Mutations in an antibody Fv directed at a HigA2-like helix-turn-helix domain-containing protein

The target is a HigA2-like helix-turn-helix domain-containing protein: MTQEPVFEESSGNVFADLGLEDASELFMRGKIGIQVLRLLSQRNLKQREISELLGIPQPEVSHLMKGEFQRFSEGKLLIFLKRLDTEINLHLRPRHASGQSAETVISL

The starting Fv, numbered sequentially along each chain: VH: QVQLVQSGAEVKKPGASVKVSCKAFGYTFTDDLVHWVRQAPGQGLEWVGWIFPKSGTINYAQKFQGRVTMTRDTSISTAYMELSRLRSDDTAVYYCARLSFFLLALKIWGQGTMVTVSS VL: DIQMTQSPSSVSASVGDRVTIACRASESSEDFVNWYQQRPGKAPQLLIYAGFLLKSGVPSRFSGSGSGTDFTLTINSLQPEDFATYYCQQFDYPSVTFGGGTKLEIK

Folding the sequences together gives this model.
Amino acid sequence: MTQEPVFEESSGNVFADLGLEDASELFMRGKIGIQVLRLLSQRNLKQREISELLGIPQPEVSHLMKGEFQRFSEGKLLIFLKRLDTEINLHLRPRHASGQSAETVISL
Amino acid sequence: QVQLVQSGAEVKKPGASVKVSCKAFGYTFTDDLVHWVRQAPGQGLEWVGWIFPKSGTINYAQKFQGRVTMTRDTSISTAYMELSRLRSDDTAVYYCARLSFFLLALKIWGQGTMVTVSS
Amino acid sequence: DIQMTQSPSSVSASVGDRVTIACRASESSEDFVNWYQQRPGKAPQLLIYAGFLLKSGVPSRFSGSGSGTDFTLTINSLQPEDFATYYCQQFDYPSVTFGGGTKLEIK
């Protein structure tokens, strides 16, 4: 059976590695994608310039600028933030022993 | 086509409970949050809470803690909201709405369920 | 809890007018506001998400802008179908907050 290394995908999916679960993880992915769009809109760049900055082909830039985040992995969206010179700060809180009301908090 | 279809109008007396259903069509029910939002006659929108159908994880607005219960049945793609110890000021239209994680917005809304609480 | 204040609470305007609706958050958030349109007797409908992105099928006369605590919805060249109530909405995960609404009436 062929097995892909889990830690490679885990290093590309930092939120799962940090213990974010189900709805929290998905919500953060959406926030990151939207933040990429907002930061790009502030730079007033042409699509060719965005393509060079983010390291993706112009057709993919077009999809990104339309808000089609489902085309991009979480790791890819984080790489885009880094290329936009965004400082990424992770704020972690311990989960309670019961686990019911606690969740990991991440802010950007 | 994507839609949310809610159960019919309810008339209840104070102190009773009501359970509203919201059946999903045209998308994978477990992919997105189901929110519940209510609107008293002539008033604005008030968030009640949400459920994530995949895991059953819930979050309620503080105002409704202890009175609201949200559940789902993934086998029939249906979410439920039950509100207990009803009062006259619970009279409202209750909407379910699908949050799309990609839009981070309430993209699809049910038609609403009128709940009337009168003595 | 973030509170969202909409202004004005109502506005009277004519077909062809430009209208701007304001939404103010009680605390600065890094983020976006969603806008919903509700016609009388109907469920709300998503209009703008992520502060400025139009939902598919929404006319280009609608636009959203703003950041921090101050957000606006602008309707250029009002049409008869635009007379409705408009709500802003923001996330303070896991919570959701709506503005009080702005009723747009025909003059």
């Amino acid at each position: 059976m062929t097995q892909e290394p889990v830690f490679e995908e885990s290093s590309g999916n930092v939120f799962a590695d940090l213990g974010l679960e189900d709805a929290s993880e998905l919500f953060m992915r959406g926030k990151i994608g939207i933040q990429v769009l907002r930061l790009l809109s502030q730079r007033n760049l042409k699509q060719r310039e965005i393509s060079e900055l983010l390291g993706i082909p112009q057709p993919e830039v077009s999809h990104l600028m339309k808000g089609e985040f489902q085309r991009f992995s979480e790791g890819k969206l984080l790489i885009f933030l880094k290329r936009l010179d965004t400082e990424i700060n992770l704020h972690l809180r311990p989960r309670h022993a019961s686990g019911q009301s606690a969740e990991t908090v991440i802010s950007l | 086509q994507v839609q949310l279809v809610q159960s019919g109008a309810e008339v209840k007396k104070p102190g009773a409970s009501v359970k509203v259903s919201c059946k999903a069509f045209g998308y994978t029910f477990t992919d997105d949050l189901v929110h519940w939002v209510r609107q008293a006659p002539g008033q604005g929108l008030e968030w009640v809470g949400w459920i994530f159908p995949k895991s059953g994880t819930i979050n309620y607005a503080q105002k409704f803690q202890g009175r609201v219960t949200m559940t789902r049945d993934t086998s029939i793609s249906t979410a439920y909201m039950e509100l207990s110890r009803l009062r006259s000021d619970d009279t409202a239209v209750y909407y379910c709405a699908r949050l799309s994680f990609f839009l981070l917005a309430l993209k699809i809304w049910g038609q609403g369920t009128m709940v009337t609480v009168s003595s | 809890d973030i509170q969202m204040t909409q202004s004005p609470s109502s506005v009277s305007a004519s077909v062809g007018d430009r209208v701007t609706i304001a939404c103010r958050a009680s605390e600065s958030s890094e983020d976006f506001v969603n806008w919903y349109q509700q016609r009388p007797g109907k469920a709300p409908q998503l209009l703008i998400y992520a502060g400025f992105l139009l939902k598919s099928g929404v006319p280009s006369r609608f636009s959203g802008s703003g950041s921090g605590t101050d957000f606006t919805l602008t309707i250029n060249s009002l049409q008869p179908e635009d007379f409705a109530t408009y709500y802003c909405q923001q996330f303070d995960y896991p919570s959701v907050t709506f503005g009080g609404g702005t009723k747009l009436e025909i003059k």

All structures and outcomes described here are computed predictions, and none has been confirmed by experiment.

1. The first candidate combines heavy-chain L104Y with light-chain A50Y, F91V and Y93L, and predicted binding worsens. In the starting design, heavy-chain L104 lies against target F27, G30, K31 and I34. Light-chain A50 meets target I34, while light-chain F91 and Y93 both contact target F27, the tyrosine also hydrogen-bonding to target S24. The candidate cannot be placed reliably on the target, and no single mutation can be blamed. The starting design remains the incumbent.

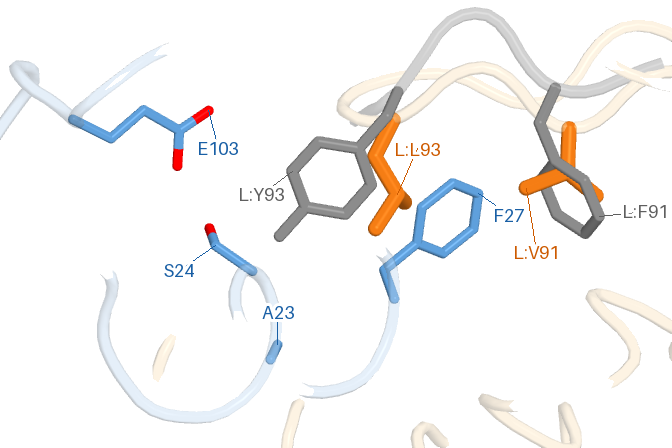
Light-chain Y93L and F91V are overlaid on the earlier pose near target A23, S24 and F27, with old side chains gray, new ones orange and target residues blue. These views use one predicted model apiece and draw its polar contacts as dashes; the discussion ignores those that don't recur across predictions.

2. Predicted engagement of the target by the heavy-chain T57Q candidate is essentially unchanged. The CDR-H2 threonine has no stable contact, whereas the longer glutamine hydrogen-bonds to target E21 and the backbone of target A23. These bonds may only repay the cost of displacing water, and the mutation is not kept.

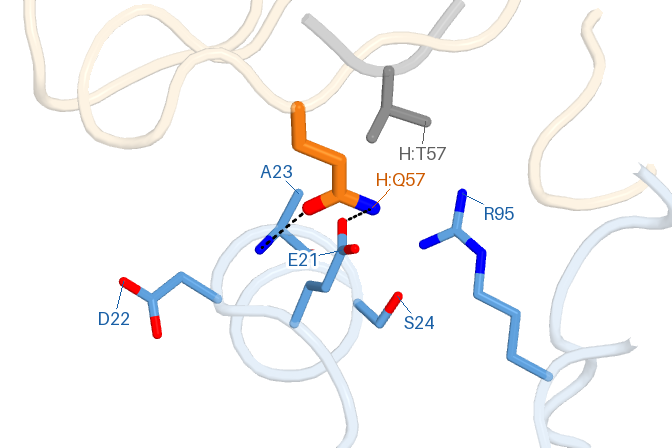
Heavy-chain T57Q is shown with target E21, D22, A23 and S24.

3. Light-chain V96T yields a binder predicted to be equivalent to the incumbent. Neither residue at this CDR-L3 position touches the target consistently. The pose nevertheless moves, separating heavy-chain F52 from target L26 and breaking the salt bridge between light-chain D31 and target K31, at no evident cost. Valine stays.

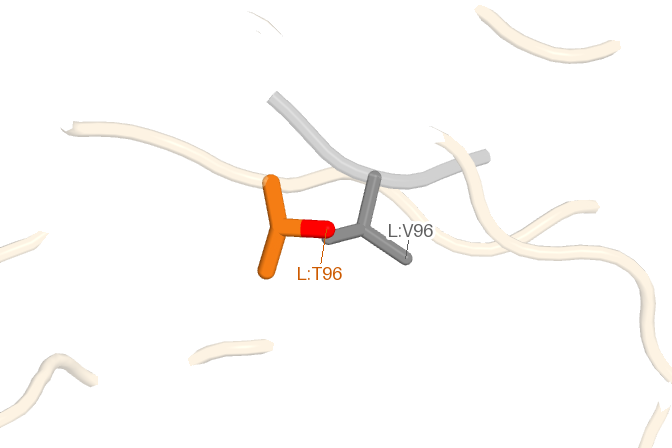
Light-chain V96T is shown with no target residue near enough to draw.

4. With heavy-chain F102L, predicted affinity for the target is maintained. The CDR-H3 phenylalanine rests on target F69 and Q70, while leucine only grazes target G67 and F69. The aromatic contact therefore seems to offer little net benefit. The incumbent stands.

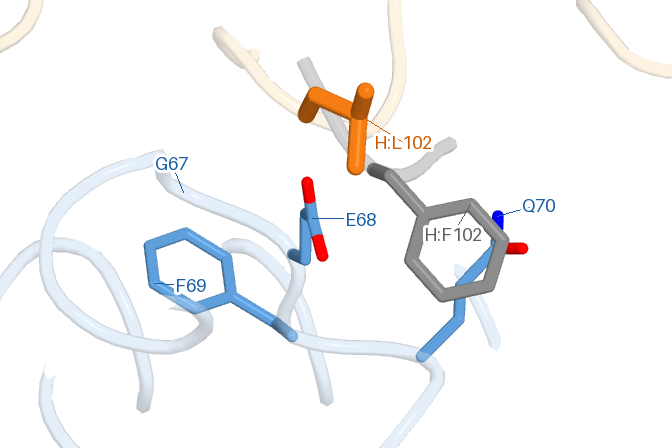
Heavy-chain F102L is shown beside target G67, E68, F69 and Q70.

5. Applied to the incumbent, heavy-chain F52N is predicted to be detrimental to binding. The CDR-H2 ring covers target D22, A23 and L26, and with asparagine no dependable pose emerges. A small polar amide probably cannot replace a broad nonpolar face against this helix. Phenylalanine is retained.

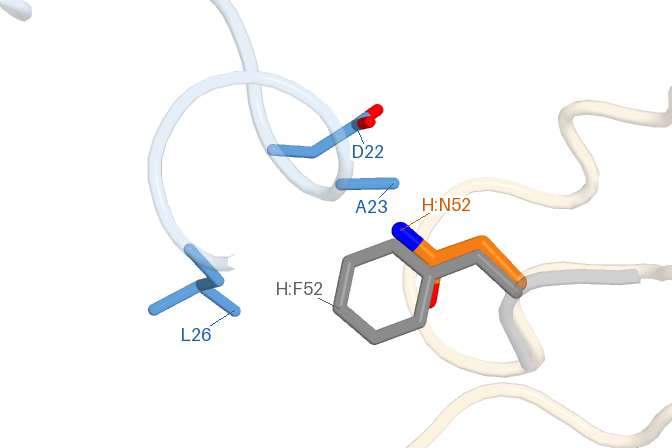
Heavy-chain F52N is superimposed on the earlier pose beside target D22, A23 and L26.

6. The mutation examined next is heavy-chain F101V, and predicted binding worsens. This CDR-H3 phenylalanine contacts target A23, L26 and F27, whereas the placement of the valine candidate is uncertain. Valine is also hydrophobic, so the result suggests that reach or ring shape matters here. The mutation is dropped.

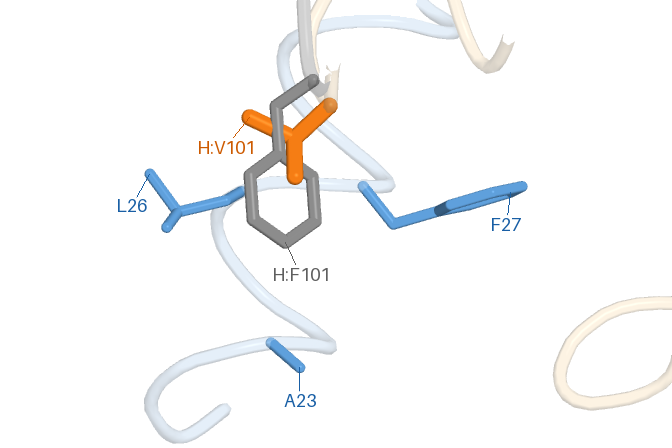
Heavy-chain F101V is overlaid on the earlier pose with target A23, L26 and F27.

7. With heavy-chain F101S and F102Y plus light-chain F32N and A50S, modelled engagement of the target wanes. Heavy-chain S101 keeps target L26 but loses A23 and F27, and light-chain N32 gives up the ring's contact with target I34. In exchange, heavy-chain Y102 spreads along target G67 to Q70, and light-chain S50 hydrogen-bonds to target R38. Lost nonpolar packing plausibly outweighs these additions, although the individual effects are unresolved. None is kept.

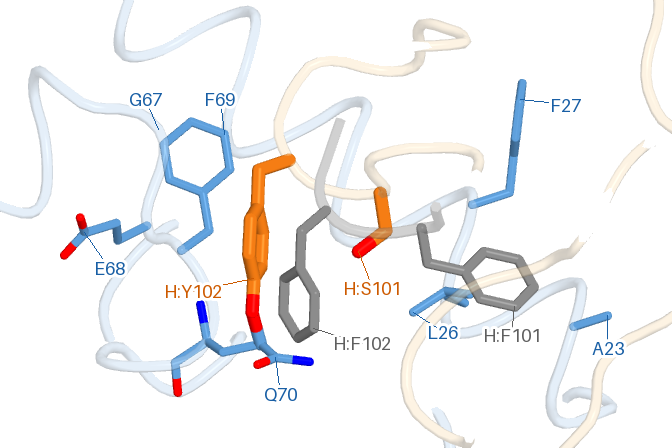
Heavy-chain F102Y and F101S are shown with target A23, L26, F27 and G67 to Q70.

8. Heavy-chain S55K gives a binder computed to match the incumbent. The CDR-H2 serine has no lasting contact, while lysine reaches target D22 and forms a salt bridge. Charge pairs on a loop often gain little because water competes for both partners, which may apply here. Serine stays.

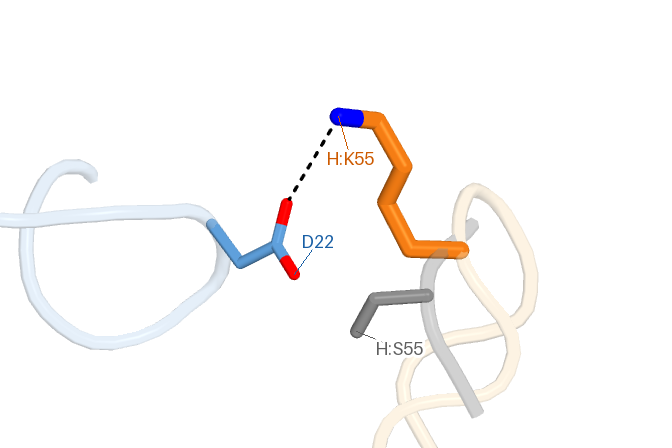
Heavy-chain S55K is shown with target D22.

9. For light-chain E30W, expected affinity is maintained. The CDR-L1 glutamate only brushes target Q35, whereas tryptophan lies against target K31. Elsewhere, light-chain Y93 gains contact with target A23 and loses a hydrogen bond to target S24. The changes may offset one another, and the incumbent is retained.

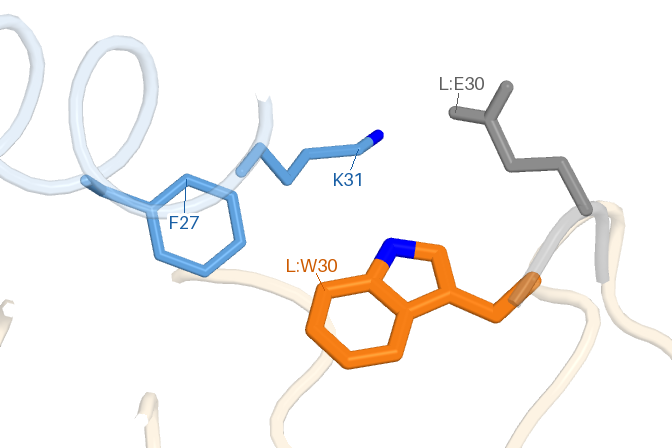
Light-chain E30W is shown near target F27 and K31, with the old binder overlaid on the new pose.

10. Applied to the incumbent, heavy-chain F102G is predicted to be beneficial for binding. The ring's packing against target F69 and Q70 gives way to glancing contact with target I34, G67 and F69, so contacts alone do not explain the gain. Glycine may relieve crowding or let CDR-H3 adopt a more favorable backbone shape, in a way that leucine in candidate 4 does not. This candidate becomes the incumbent.

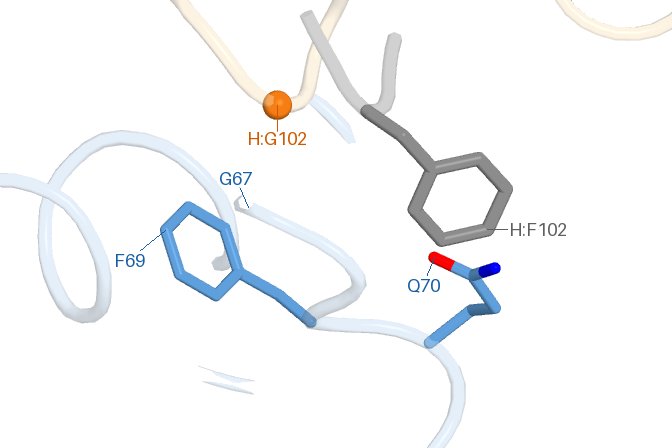
Heavy-chain F102G is shown beside target G67, F69 and Q70.

11. Heavy-chain T57E is examined together with light-chain G51A, K55H and Y93F, and predicted binding improves. Heavy-chain E57 gains a hydrogen bond to the backbone of target A23, although glutamine bonds there without benefit in candidate 2. Light-chain F93, lacking the hydroxyl, loses the bond to the backbone of target S24 but contacts target A23 as well as S24 and F27. Neither CDR-L2 position touches the target steadily, before or after. Elsewhere, light-chain E30 gains a salt bridge to target K31 and bonds through its backbone to target R38, while light-chain F32 gains contact with that lysine. The credit cannot be apportioned, and all four mutations pass into the new incumbent.

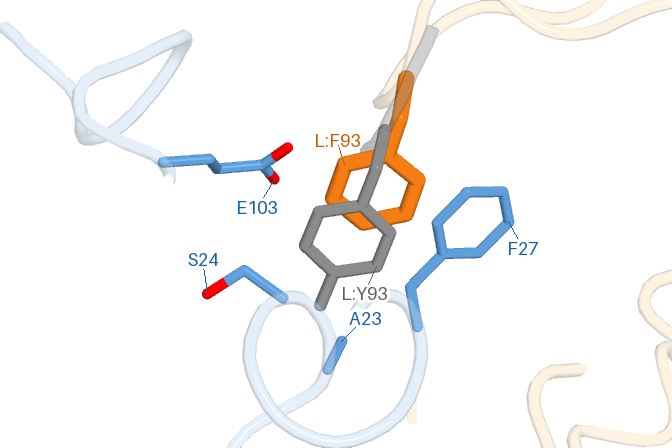
Light-chain Y93F is shown with target A23, S24 and F27.

12. Predicted engagement by the heavy-chain L104F candidate falls sharply. Leucine fits against target F27, G30, K31 and I34, where the glycine presumably leaves a shallow hollow in the helix surface. Phenylalanine instead meets target L26, F27 and G30. The Fv shifts, and the backbones of light-chain D31 and A50 lose their hydrogen bonds to target R38. The ring appears too bulky for this site, and leucine stays.

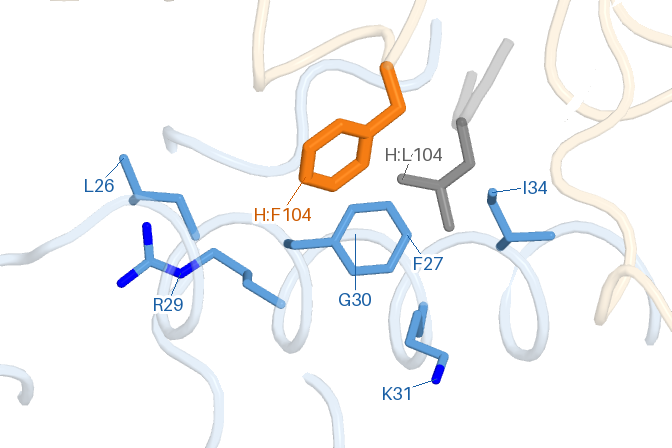
Heavy-chain L104F is shown among target L26, F27, G30, K31 and I34.

13. Heavy-chain I58T, G102F and L103R with light-chain F52I yield a binder predicted to be looser. The restored heavy-chain F102 contacts target G67 and Q70, while heavy-chain R103, like the leucine before it, only skims the target, and position 58 makes no stable contact. Light-chain I52 keeps target R38 and adds Q42. Reversal of the favorable glycine mutation is a plausible cause, but it is not isolated here. The incumbent stands.

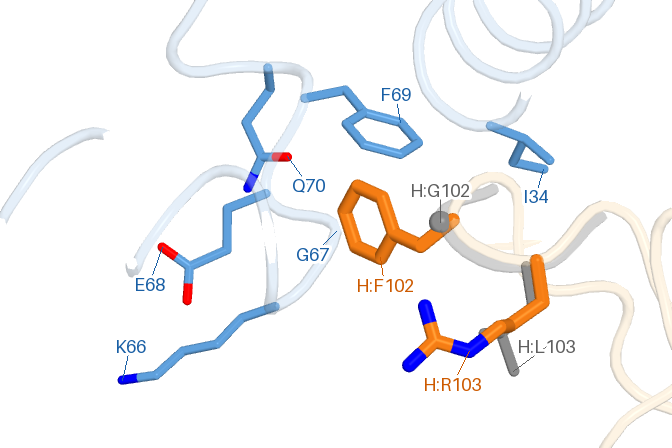
Heavy-chain G102F and L103R are shown with target I34 and K66 to Q70.

14. With light-chain D31G, computed affinity is maintained. Aspartate and glycine both hydrogen-bond to target R38 through the CDR-L1 backbone, which probably explains why the side chain is dispensable. The mutation is not carried forward.

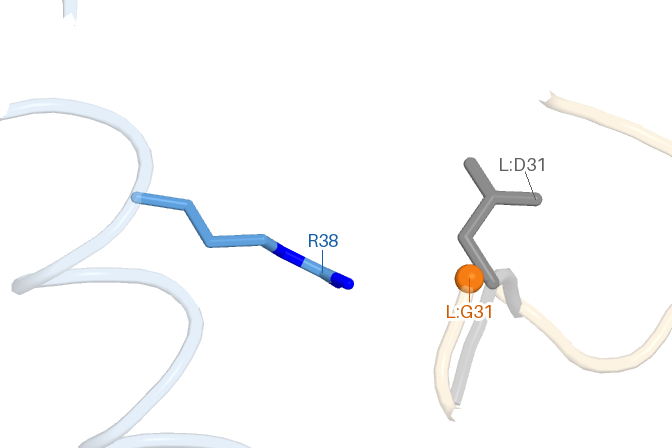
Light-chain D31G is shown beside target R38.

15. Applied together, heavy-chain W50V, E57R, F101I and L104V are predicted to be severely detrimental to binding. Heavy-chain V50 and R57 both lose target A23, the arginine meeting target D17 instead. Heavy-chain I101 loses target F27, and heavy-chain V104 loses target K31. The pose changes, and light-chain backbone bonds to target R38 disappear. Smaller hydrophobic residues and a reversed charge may jointly unseat the Fv, but their shares are unknown. All are discarded.

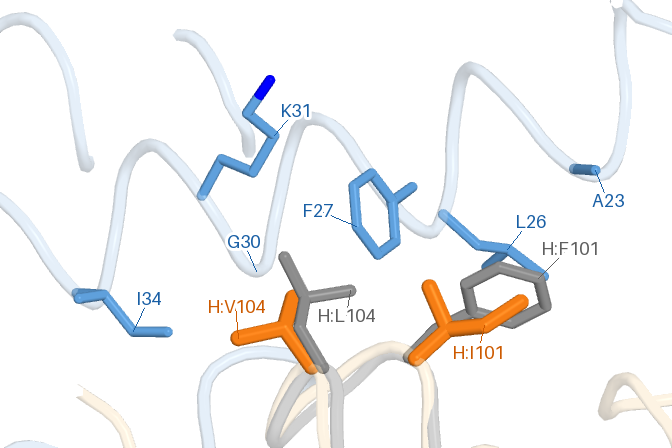
Heavy-chain L104V and F101I are shown with target L26, F27, G30, K31 and I34, with the old binder overlaid on the new pose.

16. The mutation considered here is heavy-chain W50Y, and predicted binding holds. Tyrosine preserves the CDR-H2 contact with target A23, which heavy-chain L33 now also touches. Either aromatic side chain seems adequate to cover this small residue. Tryptophan is retained.

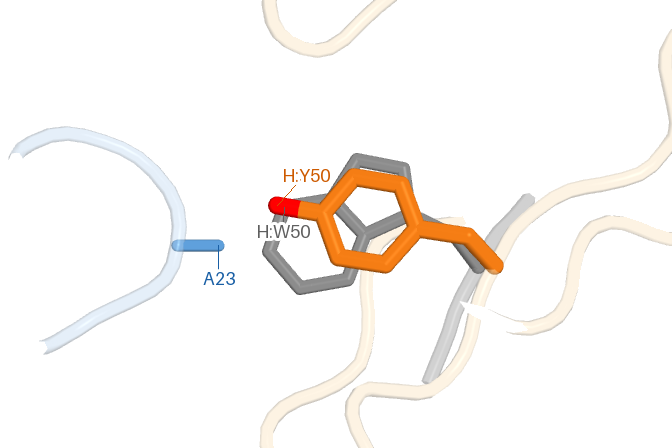
Heavy-chain W50Y is shown with target A23.

17. Modelled engagement by the heavy-chain S55D candidate persists at about the same level. Unlike serine, aspartate grazes target D22, and neighboring heavy-chain K54 gains a hydrogen bond to the backbone of target E21. Since lysine is also neutral in effect in candidate 8, position 55 appears indifferent to charge. The incumbent is unchanged.

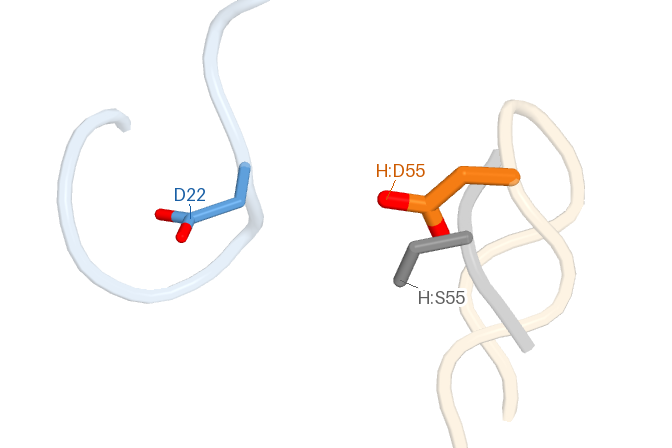
Heavy-chain S55D is shown beside target D22.

18. Heavy-chain D31S with light-chain E30D, F52I and V96T yields a binder predicted to be comparable to the incumbent. Light-chain D30 preserves the salt bridge to target K31 and the backbone bond to target R38, and adds a bond to the backbone of target L108. Light-chain I52 still rests on target R38, and the other two positions remain without stable contacts. These conservative exchanges at the interface seem to preserve its chemistry, and the candidate is not adopted.

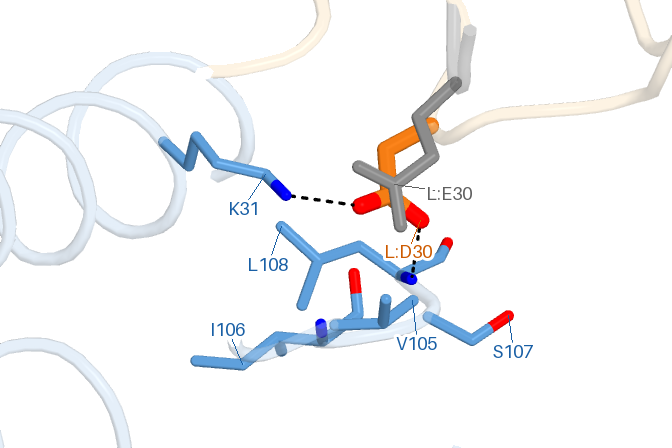
Light-chain E30D is shown with target K31 and V105 to L108.

The best design overall is candidate 11, which carries heavy-chain T57E and F102G and light-chain G51A, K55H and Y93F. It is predicted to bind far better than the starting design, with moderate confidence in the modelled interface.

Final sequence: VH: QVQLVQSGAEVKKPGASVKVSCKAFGYTFTDDLVHWVRQAPGQGLEWVGWIFPKSGEINYAQKFQGRVTMTRDTSISTAYMELSRLRSDDTAVYYCARLSFGLLALKIWGQGTMVTVSS VL: DIQMTQSPSSVSASVGDRVTIACRASESSEDFVNWYQQRPGKAPQLLIYAAFLLHSGVPSRFSGSGSGTDFTLTINSLQPEDFATYYCQQFDFPSVTFGGGTKLEIK

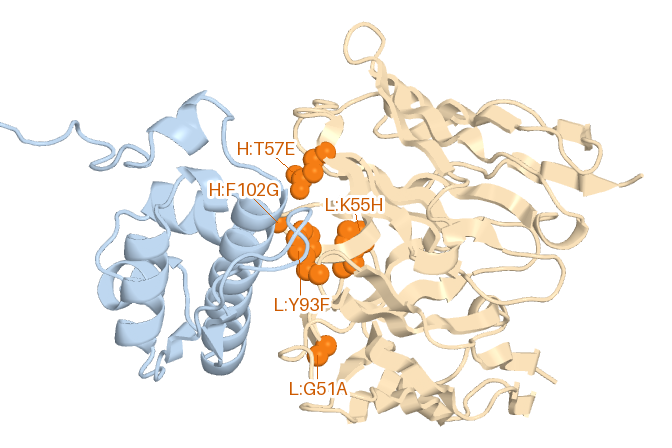
The final complex is shown with the target pale blue, the binder pale orange and side chains that differ from the start as orange spheres.

The predictions favor a binder that covers the target helix from A23 to I34 with closely fitted nonpolar side chains. The clearest preferences are for aromatic rings at heavy-chain 52 and 101 and leucine at heavy-chain 104. Heavy-chain 50 accepts tryptophan or tyrosine. Light-chain F32, F91 and F93 extend this surface, although none is tested alone. At heavy-chain 102, facing target G67 and F69, glycine is favored over larger hydrophobic residues.

Polar contacts border this core. An acidic residue at light-chain 30 pairs with target K31, heavy-chain E57 bonds to the backbone of target A23, and the backbones of light-chain 30, 31 and 50 hold target R38. Both of the largest predicted losses involve a shifted pose and broken bonds to that arginine.

The predictions disfavor an aromatic ring at heavy-chain 104 and smaller or polar replacements for the rings at heavy-chain 52 and 101. They give little reward for an isolated extra salt bridge or hydrogen bond at the edge of the site.